User: The target is thioredoxin from Archaea, and the binder is a 92-residue minibinder.
Target sequence: MGEIIESKDKEFKSILEKSKDKLVIVDFHHPKCFPCLLQDPVLEEVSKERDVIIAKHNVMENPRVPSVLKITSVPTLIFVKDNKVVRAKRGFTKKEKLEEIIDEIEQGGEE
Starting binder sequence: SDEEEEEELYRFLEEIMQEIKQKAKEKGLSEEELKEELEEAIEEVEEKFEKSENSLVKSVIKAFVKFLKEFIKNGFGESFLEQLNGGYKYPQ

The predicted pose of the binder on its target:
Amino acid sequence: MGEIIESKDKEFKSILEKSKDKLVIVDFHHPKCFPCLLQDPVLEEVSKERDVIIAKHNVMENPRVPSVLKITSVPTLIFVKDNKVVRAKRGFTKKEKLEEIIDEIEQGGEE
Amino acid sequence: SDEEEEEELYRFLEEIMQEIKQKAKEKGLSEEELKEELEEAIEEVEEKFEKSENSLVKSVIKAFVKFLKEFIKNGFGESFLEQLNGGYKYPQ
């Protein structure tokens, strides 16, 4: 089904390239972020139920991509399809909302 | 339903964290008093959802308890209040 992988600044382009095959959701986070901690179980469940790639990007260890993309808070999810960011969601995203966003993207909407 | 229980959990956790944040801000809790508040929060969450069969609820509670126990064990430092304020921010 889906999978969860680590994203680092050095390999971020290759992470985006995977979005040509299936939806990639990049989770910008760090370990001392309480809302990020709430996000992790949601991402784990979605990865088991949906054919998506969850790429976890630790902003403390890998600050370059967050800076270039102007990610100013965590957690922030970006949704990448065909090497394009098609959606961004700041703040904790509940499972129901995350599923809704995925459904919208899979129905051909780019928002 | 599972979705309703999940919403109840998130509201409950948010309320607990806001209460602790408010007490720490207004009263200037000692480190020992703050540890006691976190220990009470863990107990309240575990008791309230003890019989839940919802795997997401169980996983979130486990993560929440682990998070709080790290602070109880390792002390609080300046970053603790930043954690309570909803995450890390940086410019640019």
Every structure and ranking discussed here comes from a prediction model, and none has been checked by experiment. Take Y10F/G87A first: what do those two binder residues do, and how does the pair fare?

Reply: Y10 sits on the binder's helix 1 and lies against F92 and K94 of the target. G87, in the C-terminal loop, only grazes C33, P35 and V74. The pair ranks worse than the parent, so the starting design stays. The pose shifts: F10 now rests on target L38 instead, and the binder's E3, E7 and S55 lose their polar or charged contacts with the target, including the E7 salt bridge to K94. Losing the tyrosine hydroxyl may matter, but G87A came along with it, so neither substitution can be blamed alone.

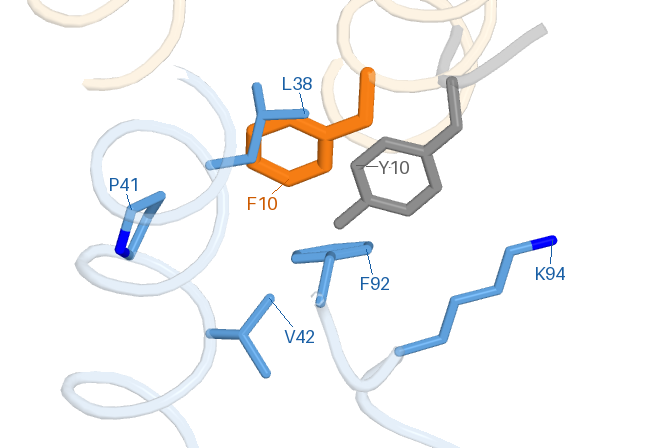
Close-up of Y10F, with the old side chain in gray, the new one in orange and target residues L38, P41, V42, F92 and K94 in blue. In every panel, a dashed line is a polar contact in that particular model; a bond that most other predictions lack is treated as absent in the text.

User: Next is S59A/Y88R, one substitution on helix 3 and one in the C-terminal loop. What is at stake?

Reply: S59 packs against target P41. Y88 covers H30 and V59, and its backbone pairs with the backbone of V74. With both changed, the design ranks better and becomes the new parent. A59 keeps its place on P41, while R88 has no lasting contact with the target. Elsewhere, the binder's F67 now also reaches K32 and C33. The contacts don't really explain the gain, since a tyrosine's worth of packing is gone, and the two substitutions were not tested apart.

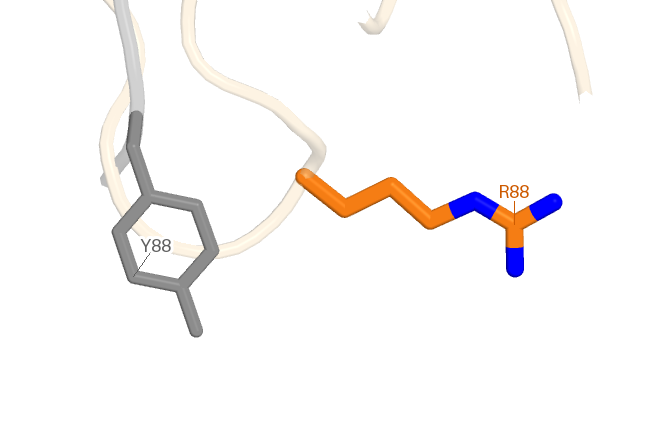
Close-up of Y88R, with the old binder laid onto the new pose and no target residue near enough to be drawn.

User: On that parent, what about G86K/Y90F? Both are in the same loop.

Reply: The backbone of G86 hydrogen-bonds to target H30, and Y90 nestles among V59, M60, P66 and V74. This round ranks worse, and the parent is kept. F90 still packs well, touching V59, P66, I71, T72, S73 and V74, but K86 has no steady contact and the binder's Q92 comes away from P35. So greasy contact at position 90 is not what went missing. The lost backbone bond at 86 is a plausible cause, though the pairing leaves that open.

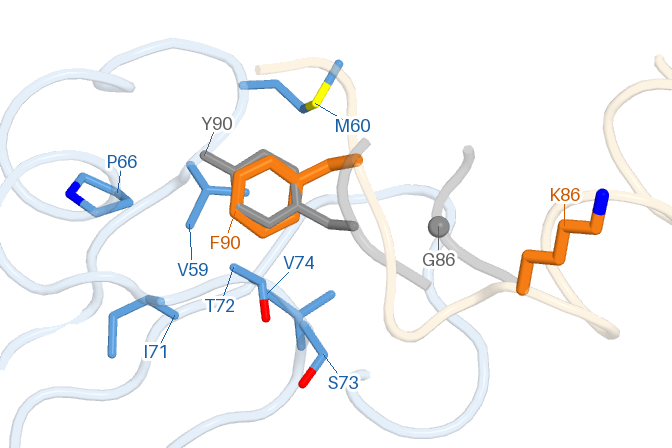
Close-up of Y90F and G86K, with target residues V59, M60, P66, I71, T72, S73 and V74.

User: Now a single substitution, L84N, near the end of helix 4. What does L84 do?

Reply: Its link to the target is through the backbone, which pairs with the backbone of F34; its side chain isn't listed as packing there. Swapping it for asparagine is predicted to be harmless: the design ranks about level with the parent, which stays. The pose shifts, N84 merely grazes V74, and G86 gives up its backbone bond to H30. Perhaps the side chain matters little because the original contact never relied on it, but why the other losses cost nothing is unclear.

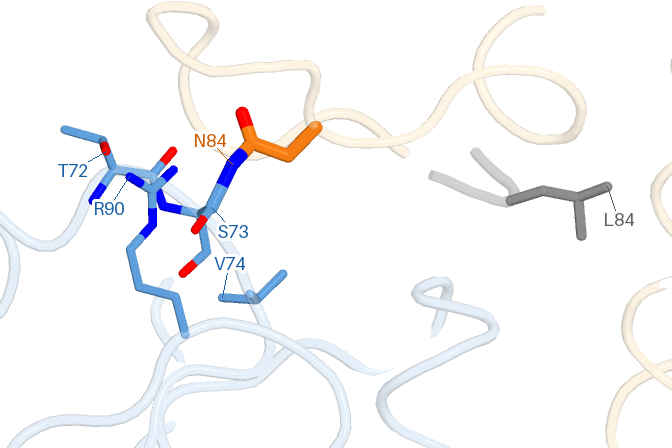
Close-up of L84N, with the old binder laid onto the new pose and target residues T72, S73, V74 and R90.

User: And P91N, further along the loop?

Reply: P91 brushes T72, S73 and V74 of the target without settling on any of them. The outcome is again roughly even with the parent, so nothing is carried forward. N91 grazes I71 and T72. Around it, the binder's Q83 picks up K32 and K89 picks up T72, while G86 and Q92 lose their contacts with H30 and P35. A likely reading is that a lightly used position can turn polar at little cost.

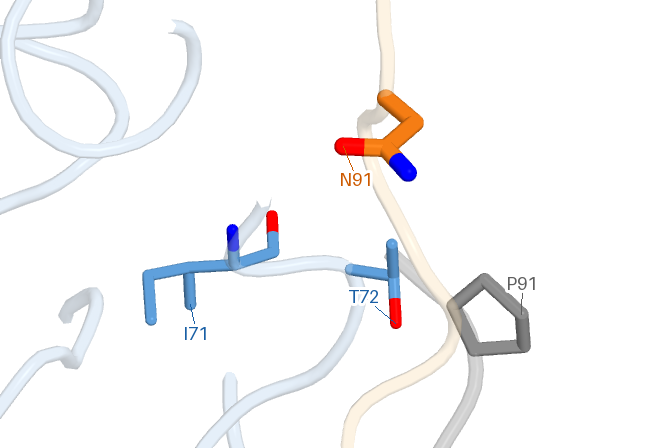
Close-up of P91N, with the old binder laid onto the new pose and target residues I71 and T72.

User: E6D/A63L trims a charged residue on helix 1 and enlarges a small one on helix 3. What does each touch beforehand?

Reply: E6 sits near target E96, a pairing of like charges. A63 lightly touches L37. Together the substitutions rank far worse, and the parent holds. The model no longer settles on a way of docking the binder, so there are no new contacts to read. Leucine is much bulkier than alanine, and crowding beside L37 is a reasonable suspicion, but E6D changed at the same time.

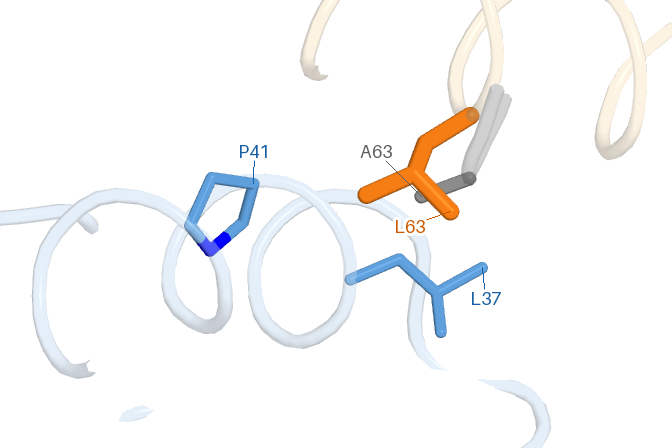
Close-up of A63L, with target residues L37 and P41.

User: What about F67V, alone, on helix 3?

Reply: F67 is a broad contact, lying against K32, C33, F34 and L37 of the target. Valine there is predicted to be strongly harmful: the design ranks far worse, the docked arrangement is lost, and the parent stays. Here a single substitution isolates the effect. Valine is still hydrophobic, so the likely problem is size: it is too small to cover what the phenylalanine ring covers.

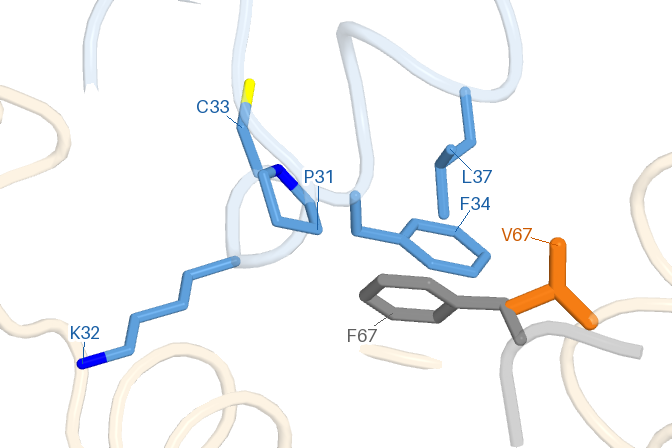
Close-up of F67V, with target residues P31, K32, C33, F34 and L37.

User: Back to position 10 with Y10W/Q83Y. That puts in two larger aromatic side chains.

Reply: In the current parent, Y10 packs against L38, F92 and K94, and Q83 on helix 4 skims K32 and C33. The pair ranks far worse, with no dependable placement on the target, and is dropped. Extra aromatic surface evidently doesn't rescue the design; tryptophan may be too large for the space tyrosine fills. Q83Y could equally be responsible, because the two were never separated.

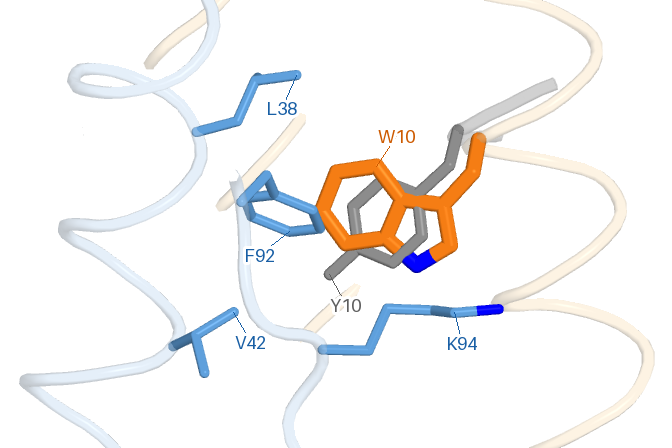
Close-up of Y10W, with target residues L38, V42, F92 and K94.

User: E14L replaces a charge on helix 1 with a greasy side chain. Does E14 reach the target?

Reply: Only just: it skirts F34 and L38. Both are hydrophobic, so leucine looks like a natural match on paper. Yet the design ranks worse, and the parent is unchanged. L14 grazes F34 alone, and the backbone bond from the binder's G86 to H30 disappears. The leucine gains no real packing, which may be why giving up the charge brings no benefit.

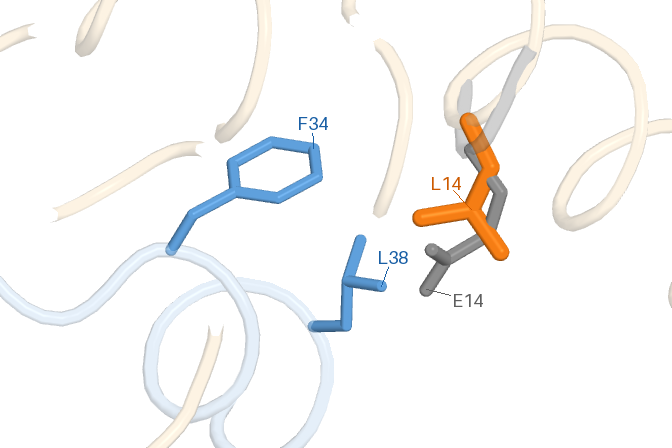
Close-up of E14L, with target residues F34 and L38.

User: Y10R/Q83N revisits the same two positions with polar choices. How does that go?

Reply: The starting contacts are as before: Y10 on L38, F92 and K94, Q83 lightly on K32 and C33. The result ranks far worse, and once more the model finds no reliable docked pose. The parent remains. Arginine brings a positive charge toward K94, also positive, and gives up the aromatic ring, so a poor fit is easy to imagine. Q83N is still a possible contributor.

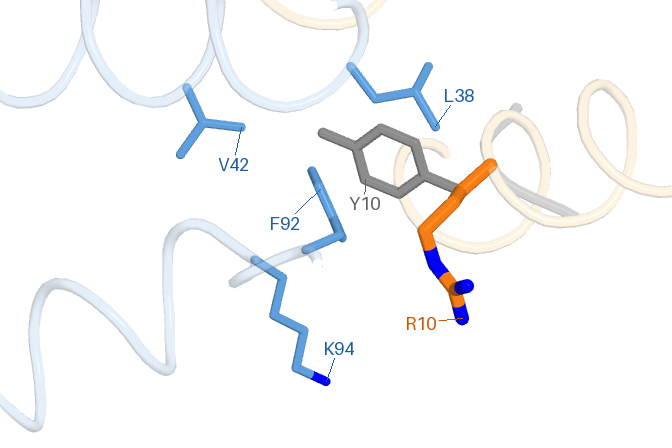
Close-up of Y10R, with target residues L38, V42, F92 and K94.

User: L56M/P91D next. What is L56 doing on helix 3?

Reply: It packs against P41, V42 and E45, and its backbone also hydrogen-bonds to E45. P91 just brushes T72, S73 and V74. The pair ranks worse and isn't kept. M56 holds the same three neighbors and adds K95, but the backbone bond to E45 is gone; D91 skims T72 and S73. That lost bond may count for more than the added packing, though P91D muddies the answer.

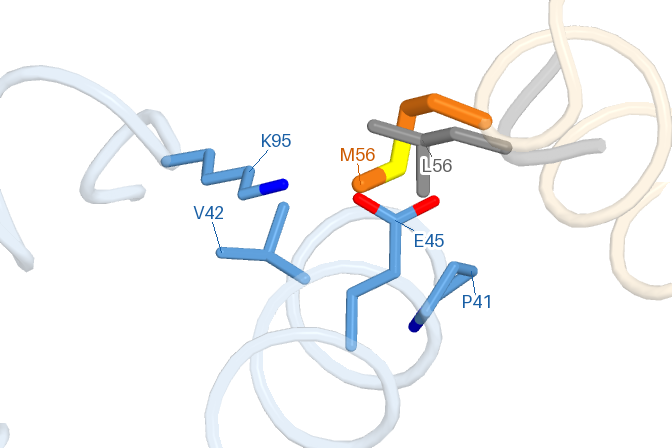
Close-up of L56M, with target residues P41, V42, E45 and K95.

User: And L56I/K89M, where the second substitution is in the loop?

Reply: L56 has the contacts just described, while K89 grazes P63 and T72. This one also ranks worse, leaving the parent in place. M89 does gain packing, on V59, I71 and T72. But I56 is left with E45 alone, the pose shifts, and F67 moves off K32 and C33. Isoleucine's different shape may suit the spot poorly; the new loop packing, at any rate, doesn't make up the difference.

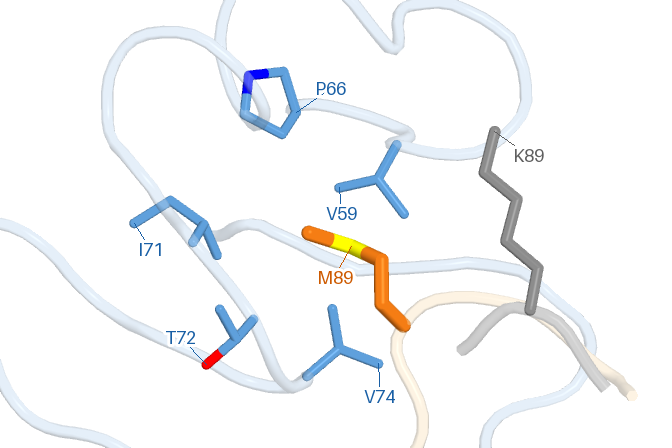
Close-up of K89M, with the old binder laid onto the new pose and target residues V59, P66, I71, T72 and V74.

User: V60T swaps a greasy helix 3 residue for a polar one of similar size. What does V60 contribute?

Reply: It packs on target P41. Threonine ranks better, and V60T joins S59A/Y88R in the new parent. T60 makes only light contact with L38 and P41, the binder's Q83 now packs on K32, and E3 and E6 lose their contacts near E96. Less packing at the substituted site with a better ranking isn't something the contacts explain. What can be said is that this position doesn't need a fully hydrophobic side chain.

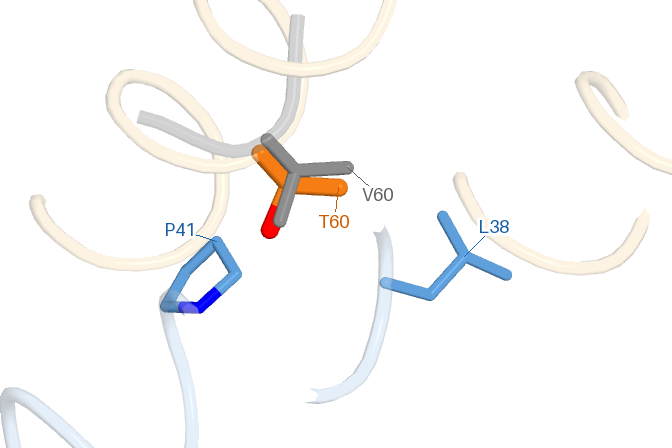
Close-up of V60T, with target residues L38 and P41.

User: From that parent, T60K/A63I makes two neighboring helix 3 positions larger. What happens?

Reply: T60 lightly touches L38 and P41, and A63 lightly touches L37 and P41. The double substitution ranks far worse, the binding pose falls apart in the model, and the parent stays. Both new side chains are bulkier, and lysine adds a charge near hydrophobic neighbors, so crowding is a fair inference. Which of the two does the damage can't be told from this round.

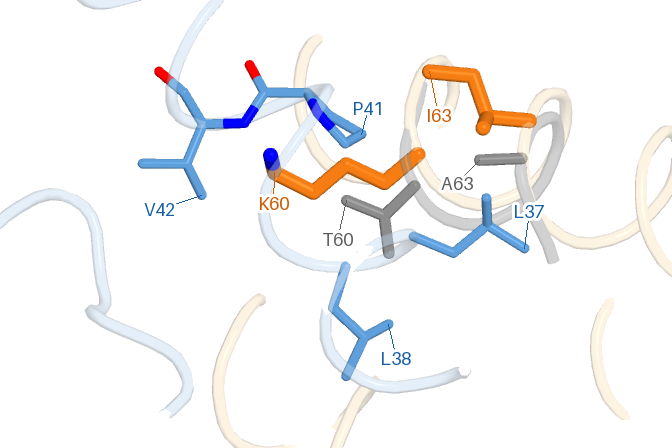
Close-up of A63I and T60K, with the variant laid onto the earlier design's pose and target residues L37, L38, P41 and V42.

User: S55R, then, at the start of that stretch of helix 3?

Reply: S55 hydrogen-bonds to target E45. Arginine is predicted to be harmless, ranking about the same as the parent, which is retained. R55 forms a salt bridge with E45, as opposite charges would suggest, and Q83 gains a hydrogen bond to K32. Meanwhile the backbone of L56 lets go of E45. The gain and the loss may roughly cancel.

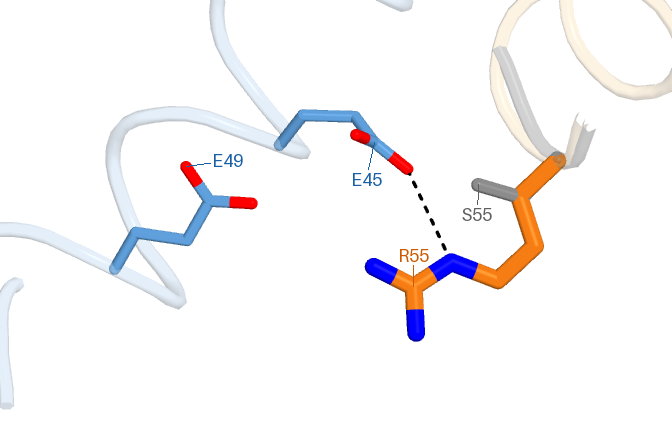
Close-up of S55R, with target residues E45 and E49.

User: E7D/L34I looks conservative on both counts. Where do those residues sit?

Reply: E7 is on helix 1, packing on K94 and forming a salt bridge with it. L34 is on helix 2 and has no steady contact with the target. The design ranks level with the parent, so there is no change. D7 keeps the salt bridge but not the packing, and I34 stays clear of the target. Keeping the negative charge opposite K94 is probably what preserves the interaction.

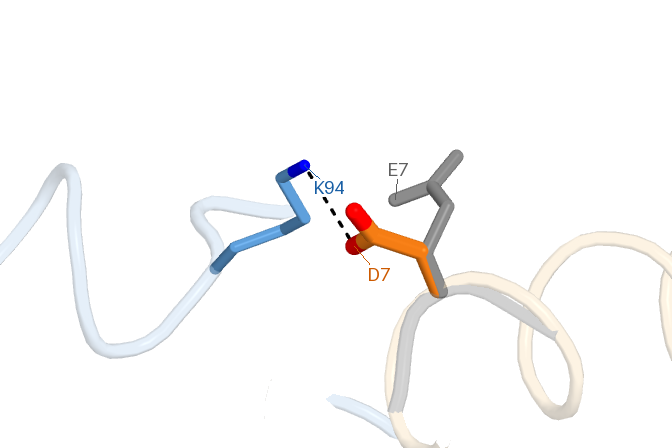
Close-up of E7D, with target residue K94.

User: L13N/L56Y changes two leucines. What do they touch?

Reply: L13, on helix 1, grazes F34 and L38. L56 packs on P41, V42, E45 and K95, with its backbone bond to E45. The pair ranks far worse, without a trustworthy pose, and the parent is kept. Asparagine puts a polar group beside hydrophobic residues, and tyrosine is much bulkier than leucine; either could be at fault, or both.

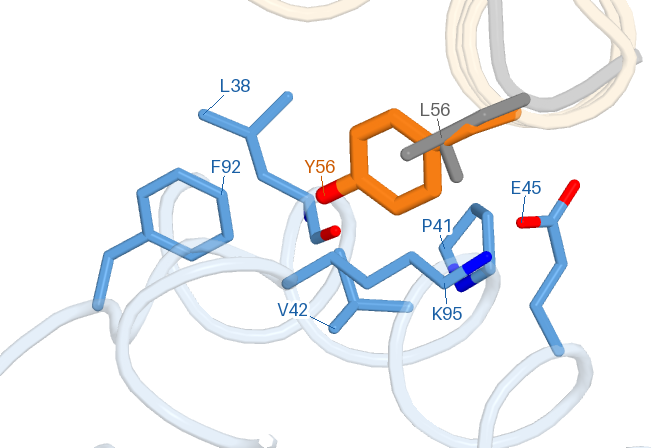
Close-up of L56Y, with the variant laid onto the earlier design's pose and target residues L38, P41, V42, E45, F92 and K95.

User: And L13M/F67R?

Reply: L13 has the same light contacts with F34 and L38, and F67 packs on K32, F34 and L37. This ranks far worse, and the parent stands. M13 touches just what L13 did. R67 still packs on L37, and its side chain hydrogen-bonds to the backbone of P31, but the packing on K32 and F34 is gone. Arginine can't replace the ring's hydrophobic cover, which is the likelier cause given that F67V alone also fared very badly.

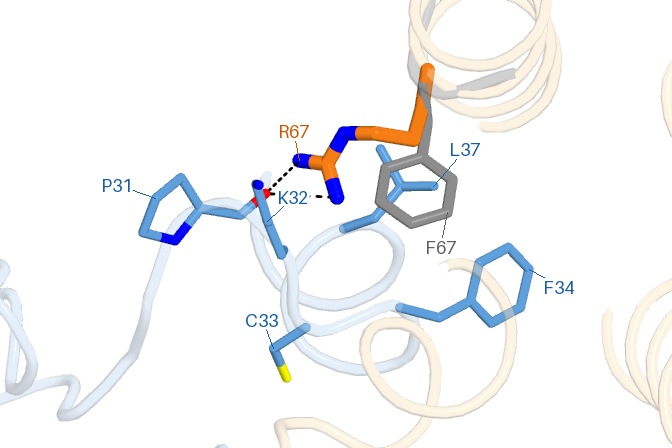
Close-up of F67R, with target residues P31, K32, C33, F34 and L37.

User: So which design finishes on top?

Reply: The starting binder with S59A/Y88R/V60T, which ranks far better than the start and has a confidently predicted interface.
Final binder sequence: SDEEEEEELYRFLEEIMQEIKQKAKEKGLSEEELKEELEEAIEEVEEKFEKSENSLVKATIKAFVKFLKEFIKNGFGESFLEQLNGGRKYPQ

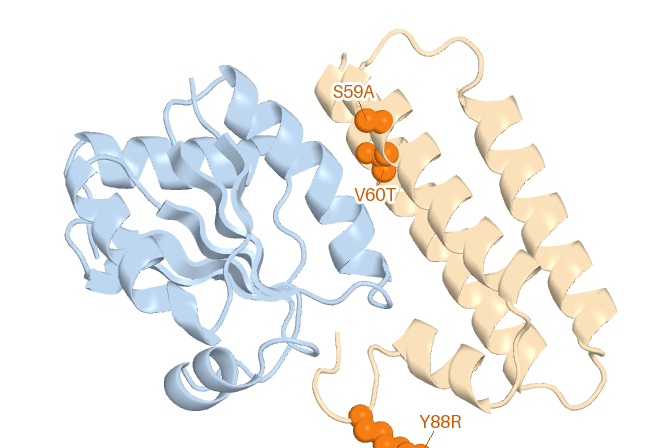
The whole final complex, with the target in pale blue, the binder in pale orange and the side chains that differ from the start as orange spheres.

User: What does this target want from a binder, then?

Reply: The predictions favor a hydrophobic helix 3 face with a large aromatic at its center. F67, against K32, F34 and L37, has the clearest support: valine alone is strongly harmful, and arginine also fails, though alongside L13M. At position 56, leucine looks best on P41, V42 and E45, since methionine, isoleucine and tyrosine all came in losing pairs. A63 probably needs to stay small; both larger replacements failed, but each had a partner.

Beside them, small or modest side chains suit positions 59 and 60. Threonine at 60 is helpful by itself, while alanine at 59 was tested only with Y88R. On helix 1, tyrosine at 10 is the safest choice near L38, F92 and K94, with the caution that every alternative was paired. A negative charge at 7 suits K94, and serine or arginine at 55 can answer E45.

The loop appears to work partly through its backbone, so G86 is worth leaving alone, on suggestive evidence only. Y90 packs well in the pocket around V59 and P66, and Y90F was never tested alone. L84 and P91 each accept asparagine.

What to avoid, on these predictions: shrinking or charging position 67, adding bulk at 63, and assuming that more grease always helps. E14L ranks worse, and V60T ranks better.